The target is a bacterial endonuclease, or possibly one domain of it: MKTTDWTLYIIEAANGHLYTGITTDLTRRLQQHQSGKGARFFASSQAKQVVYQESYPDRSSASRREAAIKKLSRQAKLDLIASSISQSR

The starting binder is a nanobody, numbered sequentially along its chain: QWQLVESGGGLVQAGGSLRLSCTASGFNLSDYLLGWYRQTAGNEREWVAFITTSGITSYADSVKGRFTISRDNAKNTVYLQMNSLKPEDTAVYYCAAGQSLKRRQSWGQGTPVTVSS

Here is the predicted structure of the unmutated complex.
């Protein structure tokens, strides 16, 4: 059975702020943010790099995770990013 | 070949300081998220400190105010300055570099740190 993968992502802006979003094409979405055609969040500080991602089988589950991550403190988001580096030995 | 090599570990008395270094070869650290992790026998690796590509730092609660992560991109090296060391800081310390967009990771071999009371 084929599913469309949705990606939850966190992007670090040049000023160090963290942006959370979802997409079906992370590479294209990052380029949109970097070119100024994406979220208004990046109007005052350029998108630098994807620092975190998770895959979901549908938009609904990705959206629920997006909402949950947006409620996290900055420190909690940084803890999440750090743990993703440690998942592979 | 992508390698990370840690150094600077050793034996130190409580209250002392150590500076760990991690040097990359085969790739440029400036493009990577960098972290220090530690592991005691029989336990899972614990995150200690993290530095982003833009230079923003974060620390585990157990080390805040005592440890400082930094990077020197010209030397392709990441550091962990550990001050006010406690016996519970005894562990093998690992550095790691990751690039989330390409889901790429690299780990060092570890450097042991022993803090005596």
């Amino acid at each position: 059975m084929k599913t469309t993968d949705w990606t939850l992502y966190i992007i670090e802006a040049a000023n160090g702020h963290l942006y959370t979003g979802i997409t079906t094409d992370l590479t294209r979405r990052l380029q949109q943010h970097q070119s100024g055609k994406g979220a208004r969040f990046f109007a005052s500080s350029q998108a630098k790099q994807v620092v975190y991602q998770e895959s979901y089988p549908d938009r609904s589950s990705a959206s629920r995770r997006e909402a949950a991550i947006k409620k996290l403190s900055r420190q909690a988001k940084l803890d999440l990013i750090a743990s993703s580096i440690s998942q592979s030995r | 070949q992508w390698q990370l090599v840690e150094s600077g570990g050793g034996l130190v008395q409580a209250g002392g300081s150590l500076r760990l270094s991690c040097t990359a070869s085969g790739f440029n650290l400036s493009d990577y998220l960098l972290g220090w992790y530690r592991q005691t026998a029989g336990n899972e690796r614990e995150w200690v400190a993290f530095i982003t590509t833009s230079g923003i730092t974060s620390y585990a609660d157990s080390v805040k105010g005592r440890f400082t992560i930094s990077r020197d991109n010209a030397k392709n090296t990441v550091y962990l300055q550990m001050n006010s060391l406690k016996p519970e800081d005894t562990a093998v310390y690992y550095c790691a570099a990751g690039q989330s967009l390409k889901r790429r990771q690299s780990w060092g071999q570890g450097t042991p740190v022993t803090v005596s009371s």

All structures and outcomes here are computed predictions, and none has been checked by experiment.

Problem: Would Asp31Gln + Leu33Ile + Tyr59Glu be a step backward for this binder?

Solution: Yes, predicted binding worsens. In the starting design, Leu33 of CDR1 rests against the target's Val51 and Ile85, while binder Asp31 and Tyr59 only graze target Gln49 and Gln75, respectively. The mutant cannot be placed reliably on the target, so no single mutation can be blamed. The starting design remains the reference, the best so far, on which the next mutant is built.

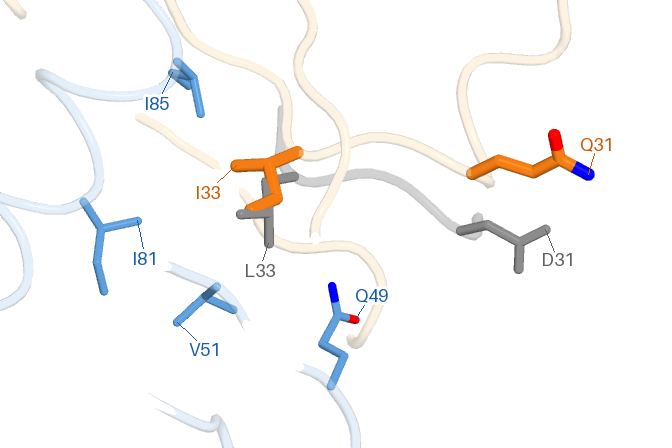
Leu33Ile + Asp31Gln near target Gln49, Val51, Ile81 and Ile85, with old side chains gray, new ones orange and target residues blue. Here and below, any dashes link polar atoms that lie close in one sampled model; a bond that most other predictions lack is treated as absent in the text.

Problem: Does Ile56Asn reduce binding to the target?

Solution: No, it is predicted to increase it. In CDR2, Ile56 lies against target Gly16, whereas Asn56 hydrogen-bonds to target Glu12. An amide can donate a hydrogen bond to a carboxylate, which probably suits this spot better than a hydrocarbon does. This mutant becomes the reference.

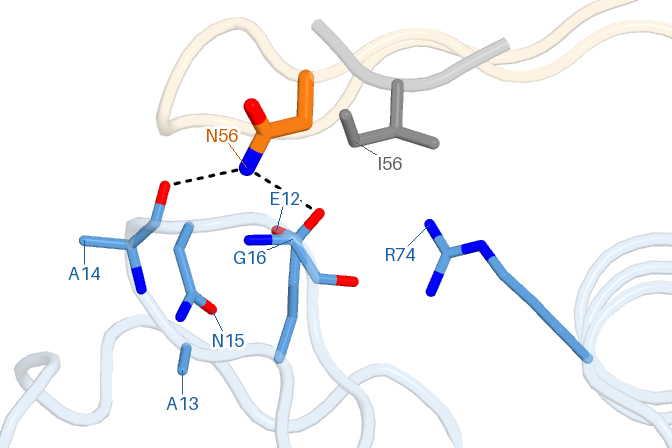
Ile56Asn beside target Glu12, Ala14, Gly16 and Arg74.

Problem: How does Gln105Arg look for binding?

Solution: Unremarkable, with predicted binding about unchanged. Gln105 in CDR3 touches target Ser88, and arginine reaches target Ile85 as well. The extra contact brings no evident benefit, so Gln105 stays.

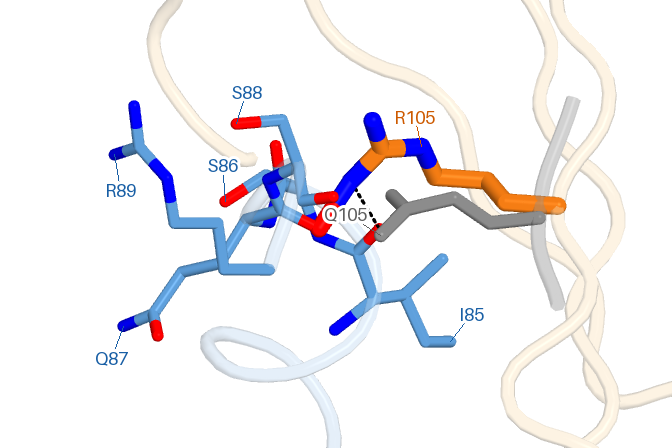
Gln105Arg beside the target stretch from Ile85 to Arg89.

Problem: Briefly, what does Tyr32Val + Ser58Gly + Ser100Asp do to binding?

Solution: It greatly impairs predicted binding. The reference's Tyr32 brushes target Gln49, and its Ser58 touches target Leu78. Its Ser100, in CDR3, lies on the target's Val50 and Val51 and hydrogen-bonds to the backbone of Tyr52 and Gln53 in the same strand. The mutant has no dependable pose and is dropped. A negative charge against that strand could be costly, but the three mutations cannot be separated.

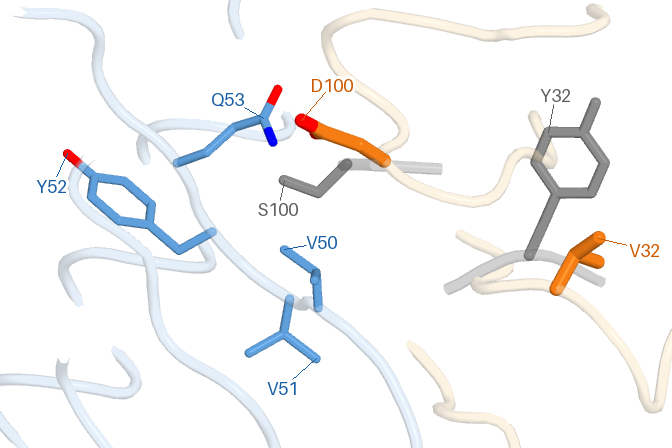
Ser100Asp + Tyr32Val with target Val50, Val51, Tyr52 and Gln53.

Problem: If the binder carried Ser54Asn + Ser58Leu + Leu101Gly, would its binding get stronger?

Solution: No, it is expected to weaken sharply instead. In the reference, Ser54 hydrogen-bonds to target Glu12 and Ser58 meets target Leu78. Binder Leu101 nestles against target Leu26 and Val50, with a backbone hydrogen bond to target Gln53. Glycine removes that hydrophobic side chain and may loosen CDR3, but with three changes and no trustworthy pose, the cause is uncertain. The reference stands.

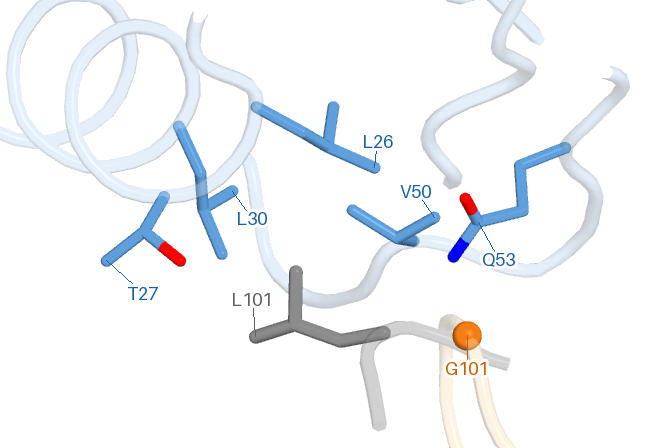
Leu101Gly laid onto the earlier design's pose, near target Leu26, Leu30, Val50 and Gln53.

Problem: Would Thr53Ser + Ser54Lys + Ser58Ile be a step backward?

Solution: Yes, modelled binding worsens greatly. These CDR2 positions originally meet the target's Gln49, Glu12 and Leu78, respectively, the first two through hydrogen bonds. The mutant finds no convincing placement and is set aside. Lysine might seem a natural partner for glutamate, yet it may be too long to replace serine's close hydrogen bond, though its effect is not isolated.

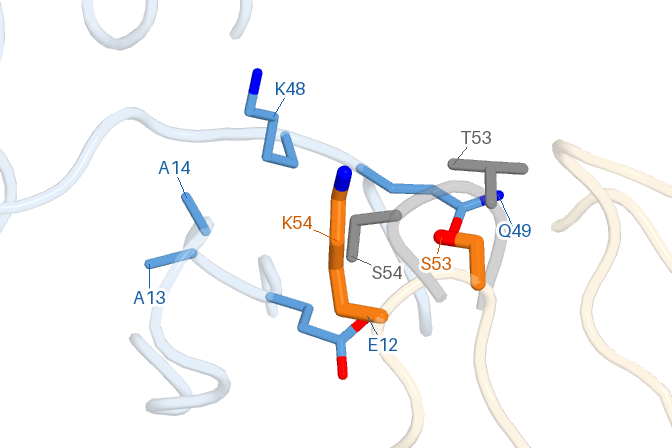
Ser54Lys + Thr53Ser near target Glu12, Lys48 and Gln49.

Problem: Does Thr53Ser alone reduce binding?

Solution: No, predicted binding holds. Serine loses threonine's packing against target Gln49 but keeps the hydrogen bond, and binder Gln105 gains one to the backbone of target Gln87. The methyl group seems dispensable, which points to Ser54Lys, Ser58Ile or the combination as the previous mutant's trouble. With nothing gained overall, Thr53 stays.

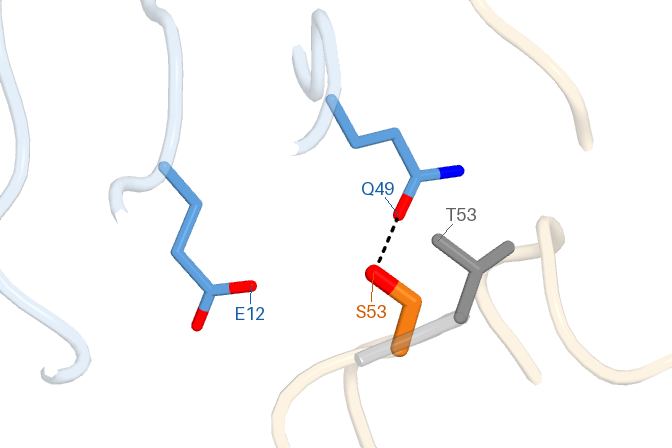
Thr53Ser with target Glu12 and Gln49.

Problem: How does Thr52Asn look for binding?

Solution: Very poor; computed binding deteriorates steeply. Thr52 in CDR2 both presses against target Glu12 and hydrogen-bonds to it. With asparagine, no reliable complex emerges. Polarity alone appears insufficient, and the site probably depends on threonine's compact shape and the position of its hydroxyl. Thr52 is retained.

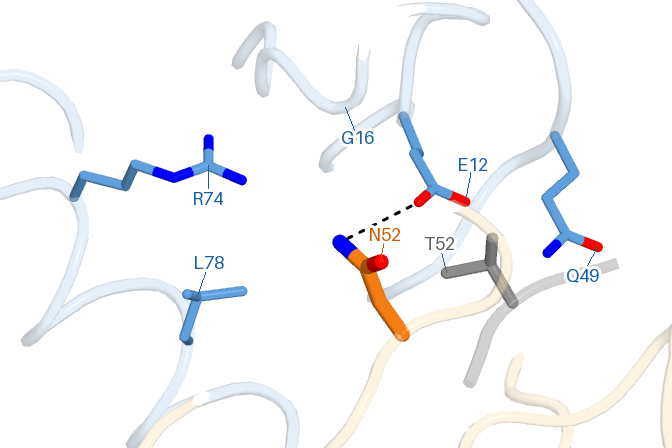
Thr52Asn among target Glu12, Gly16, Gln49, Arg74 and Leu78.

Problem: In brief, what is the effect of Ser100His on binding?

Solution: Essentially none is predicted. Histidine keeps the contacts with target Val50 and Val51 and the bond from its own backbone to target Gln53. It trades serine's hydrogen bonds to the target backbone at Tyr52 and Gln53 for bonds to the Val51 backbone and Ser84, and also leans on Tyr52. There is evidently room for a larger residue, but the exchange seems even, and Ser100 stays.

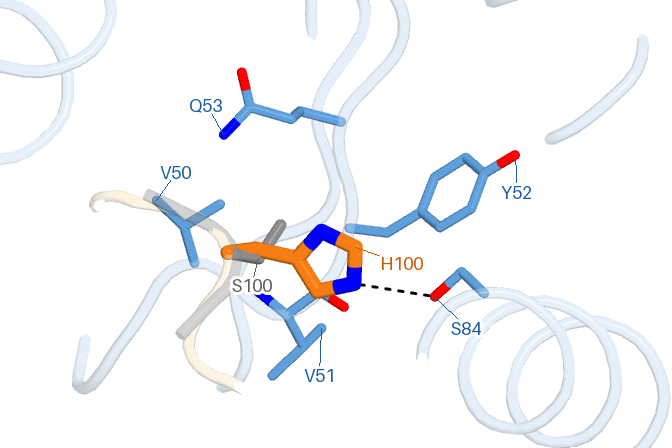
Ser100His beside target Val50 to Gln53 and Ser84.

Problem: If the binder carried Phe50Trp, would it bind more strongly?

Solution: No, binding is predicted to weaken instead. Phe50 in CDR2 sits against Ile81 and Ala82 on a target helix. Tryptophan keeps Ile81 and reaches Leu78 on that helix, but loses Ala82. The larger ring probably fits this hydrophobic surface less well, and the reference keeps Phe50.

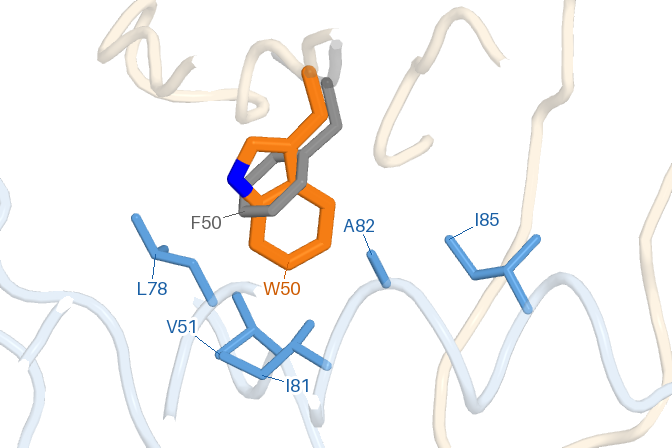
Phe50Trp with target Val51, Leu78, Ile81, Ala82 and Ile85.

Problem: Would Ser58Tyr be a step backward for this binder?

Solution: No, it is a predicted step forward. Like serine, this CDR2 tyrosine touches target Leu78, but it also hydrogen-bonds to target Glu12. Its ring plausibly covers the leucine while carrying the hydroxyl out to the carboxylate. In the binder's framework, Trp47 gains contact with target Leu78 and a hydrogen bond to target Asp79, and Asp61 meets target Gln75. Although binder Arg103 loses its hydrogen bond to target Gln53, this mutant becomes the reference, carrying Ile56Asn + Ser58Tyr.

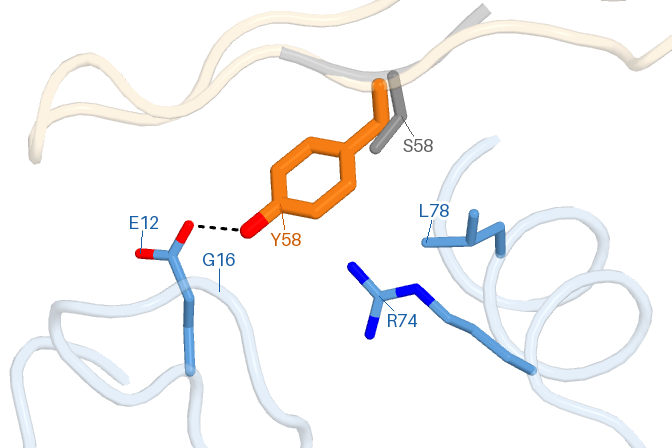
Ser58Tyr among target Glu12, Gly16, Arg74 and Leu78.

Problem: On this new reference, does Thr53Ser reduce binding?

Solution: No, modelled binding holds again. Both side-chain and backbone hydrogen bonds to target Gln49 survive, and only the packing against it is lost. The hydroxyl again seems to matter more than the methyl. The reference is unchanged.

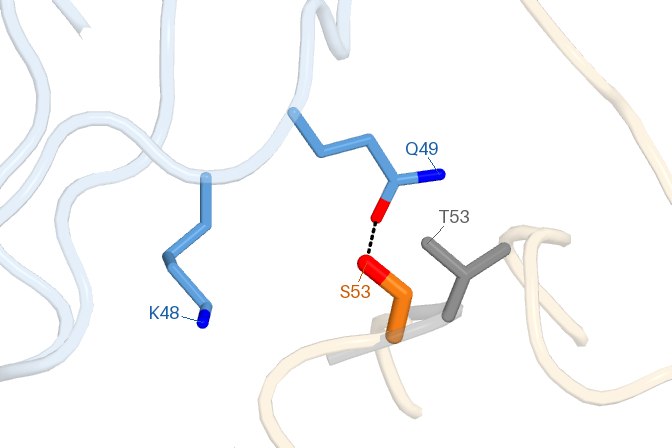
Thr53Ser beside target Lys48 and Gln49.

Problem: How does Leu101Met look for binding?

Solution: Unremarkable, with little change expected. Leucine in CDR3 contacts the target's hydrophobic Leu26 and Val50, while the more flexible methionine settles against target Gln53. The contacts do not explain why leaving that patch costs so little. Leu101 stays.

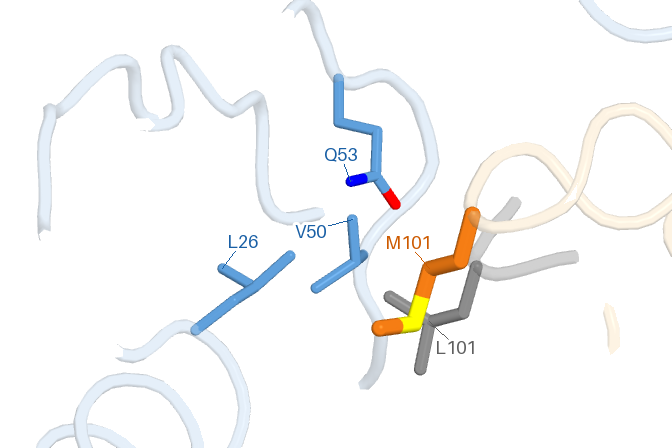
Leu101Met with target Leu26, Val50 and Gln53.

Problem: Briefly, what does Phe50Leu + Thr52Gln + Gln105Tyr do to binding?

Solution: It severely impairs predicted binding, and the binder shifts on the target. Where Phe50 spans target Leu78, Ile81, Ala82 and Ile85, leucine retains only Ala82. Binder Gln52 still touches target Glu12 but hydrogen-bonds instead to target Arg74 and the Gly16 backbone. Binder Tyr105 meets target Ile85 and Ser88, giving up Ser86 and Gln87.

Elsewhere, binder Thr53 leaves target Gln49 for Glu12, binder Trp47 loses target Leu78, and binder Tyr58 bonds to the backbone of target Gln75. New hydrogen bonds apparently cannot make up for the disturbed fit. Thr52Gln is a suspect, given the Thr52Asn result, but the blame cannot be apportioned. None of the three is kept.

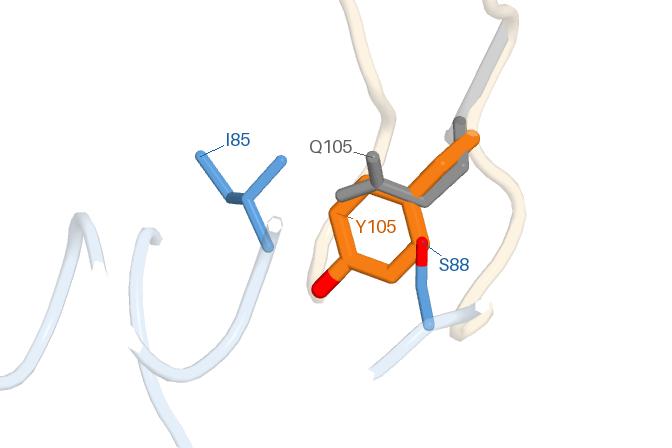
Gln105Tyr near target Ile85 and Ser88, with the old binder laid onto the new pose.

Problem: If the binder carried Arg103Lys, would its binding get stronger?

Solution: No, computed binding stays about the same. Arg103 in CDR3 only skims target Gln53 and Gln87 in this reference, while lysine rests against Gln53. Binder Gln105 gains a hydrogen bond to the backbone of target Ser88 but loses its packing against target Gln87. The charge is conserved and the small changes seem to cancel, so Arg103 stays.

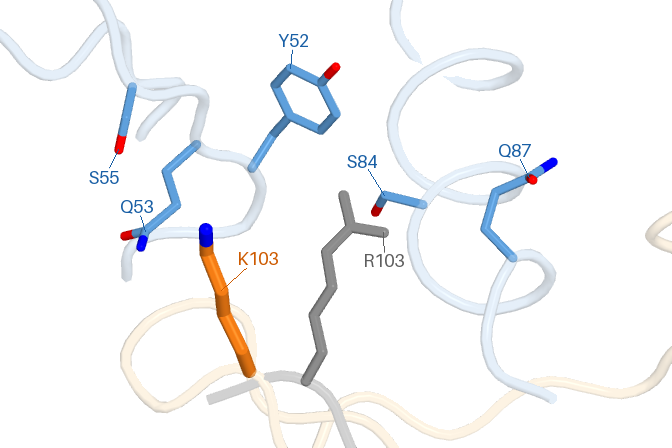
Arg103Lys near target Gln53, Ser55, Ser84 and Gln87.

Problem: Would Tyr32Phe + Leu33Ile + Ser100Val be a step backward?

Solution: No, the prediction is a step forward. Neither ring at binder position 32 makes lasting contact with the target. Binder Ile33 keeps target Val51 and Ile85 and adds Gln49. Binder Val100 gives up serine's hydrogen bond to the target's Val50 backbone, but extends its packing from Val50 and Val51 to Tyr52 and Gln53, and its own backbone bonds to Gln53. The backbone of binder Leu101 also bonds to target Gln53, and binder Arg103 bonds to target Gln53 and Ser55.

Valine favors an extended backbone and may help align CDR3 with the target strand, although no mutation here can take sole credit. Leu33Ile also appears in the first mutant, so a mutation should not be dismissed because one combination containing it fares badly. All three are kept.

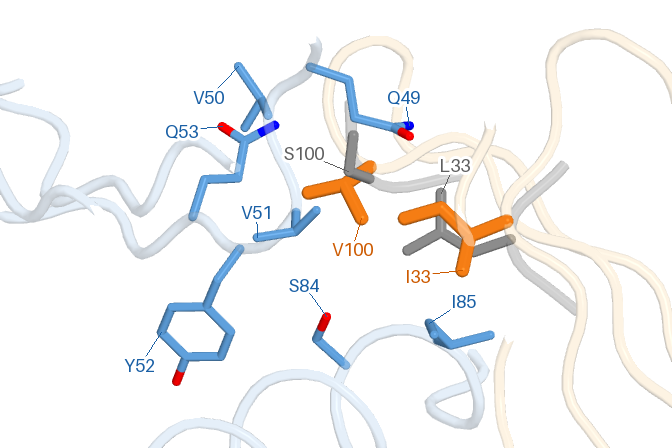
Ser100Val + Leu33Ile with target Gln49 to Gln53, Ser84 and Ile85.

The best design overall carries Tyr32Phe + Leu33Ile + Ile56Asn + Ser58Tyr + Ser100Val. It is predicted to bind far better than the starting nanobody, and its interface is modelled with confidence.

Its sequence is: QWQLVESGGGLVQAGGSLRLSCTASGFNLSDFILGWYRQTAGNEREWVAFITTSGNTYYADSVKGRFTISRDNAKNTVYLQMNSLKPEDTAVYYCAAGQVLKRRQSWGQGTPVTVSS

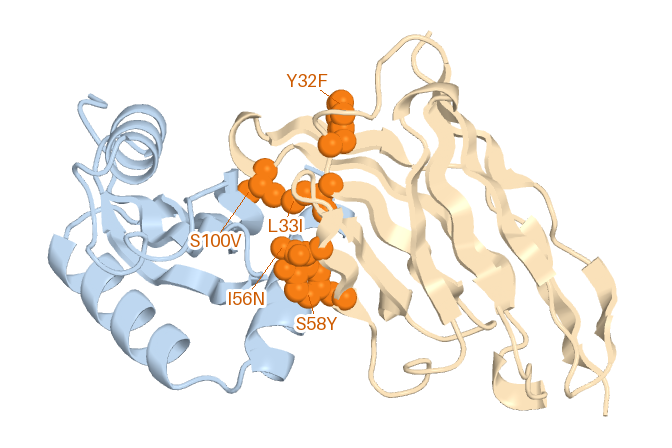
The whole final complex, with the target pale blue, the binder pale orange and the side chains that differ from the start as orange spheres.

What, then, does this target want from a binder? Around its Glu12, the predictions favor neutral hydrogen-bond donors of suitable reach: binder Thr52, Ser54, Asn56 and Tyr58. Its Gln49 accepts either threonine or serine at binder position 53. Its helix from Leu78 to Ser86 is covered by the binder's aromatic Tyr37, Trp47, Phe50, Tyr58 and Trp107, with an aliphatic residue at position 33 bridging to target Val51.

Along the target strand from Val50 to Gln53, the predictions favor hydrophobic packing and backbone hydrogen bonds, supplied by binder Val100 and Leu101, with Arg103 adding side-chain bonds. CDR3 has some latitude, tolerating histidine at 100, methionine at 101, lysine at 103 or arginine at 105 without gain.

The predictions argue most directly against asparagine at binder position 52 and tryptophan at 50. More tentatively, since these appear only in combinations, they discourage leucine at 50, glutamine at 52, longer side chains at 54, glycine or aliphatic residues at 58, aspartate at 100 and glycine at 101.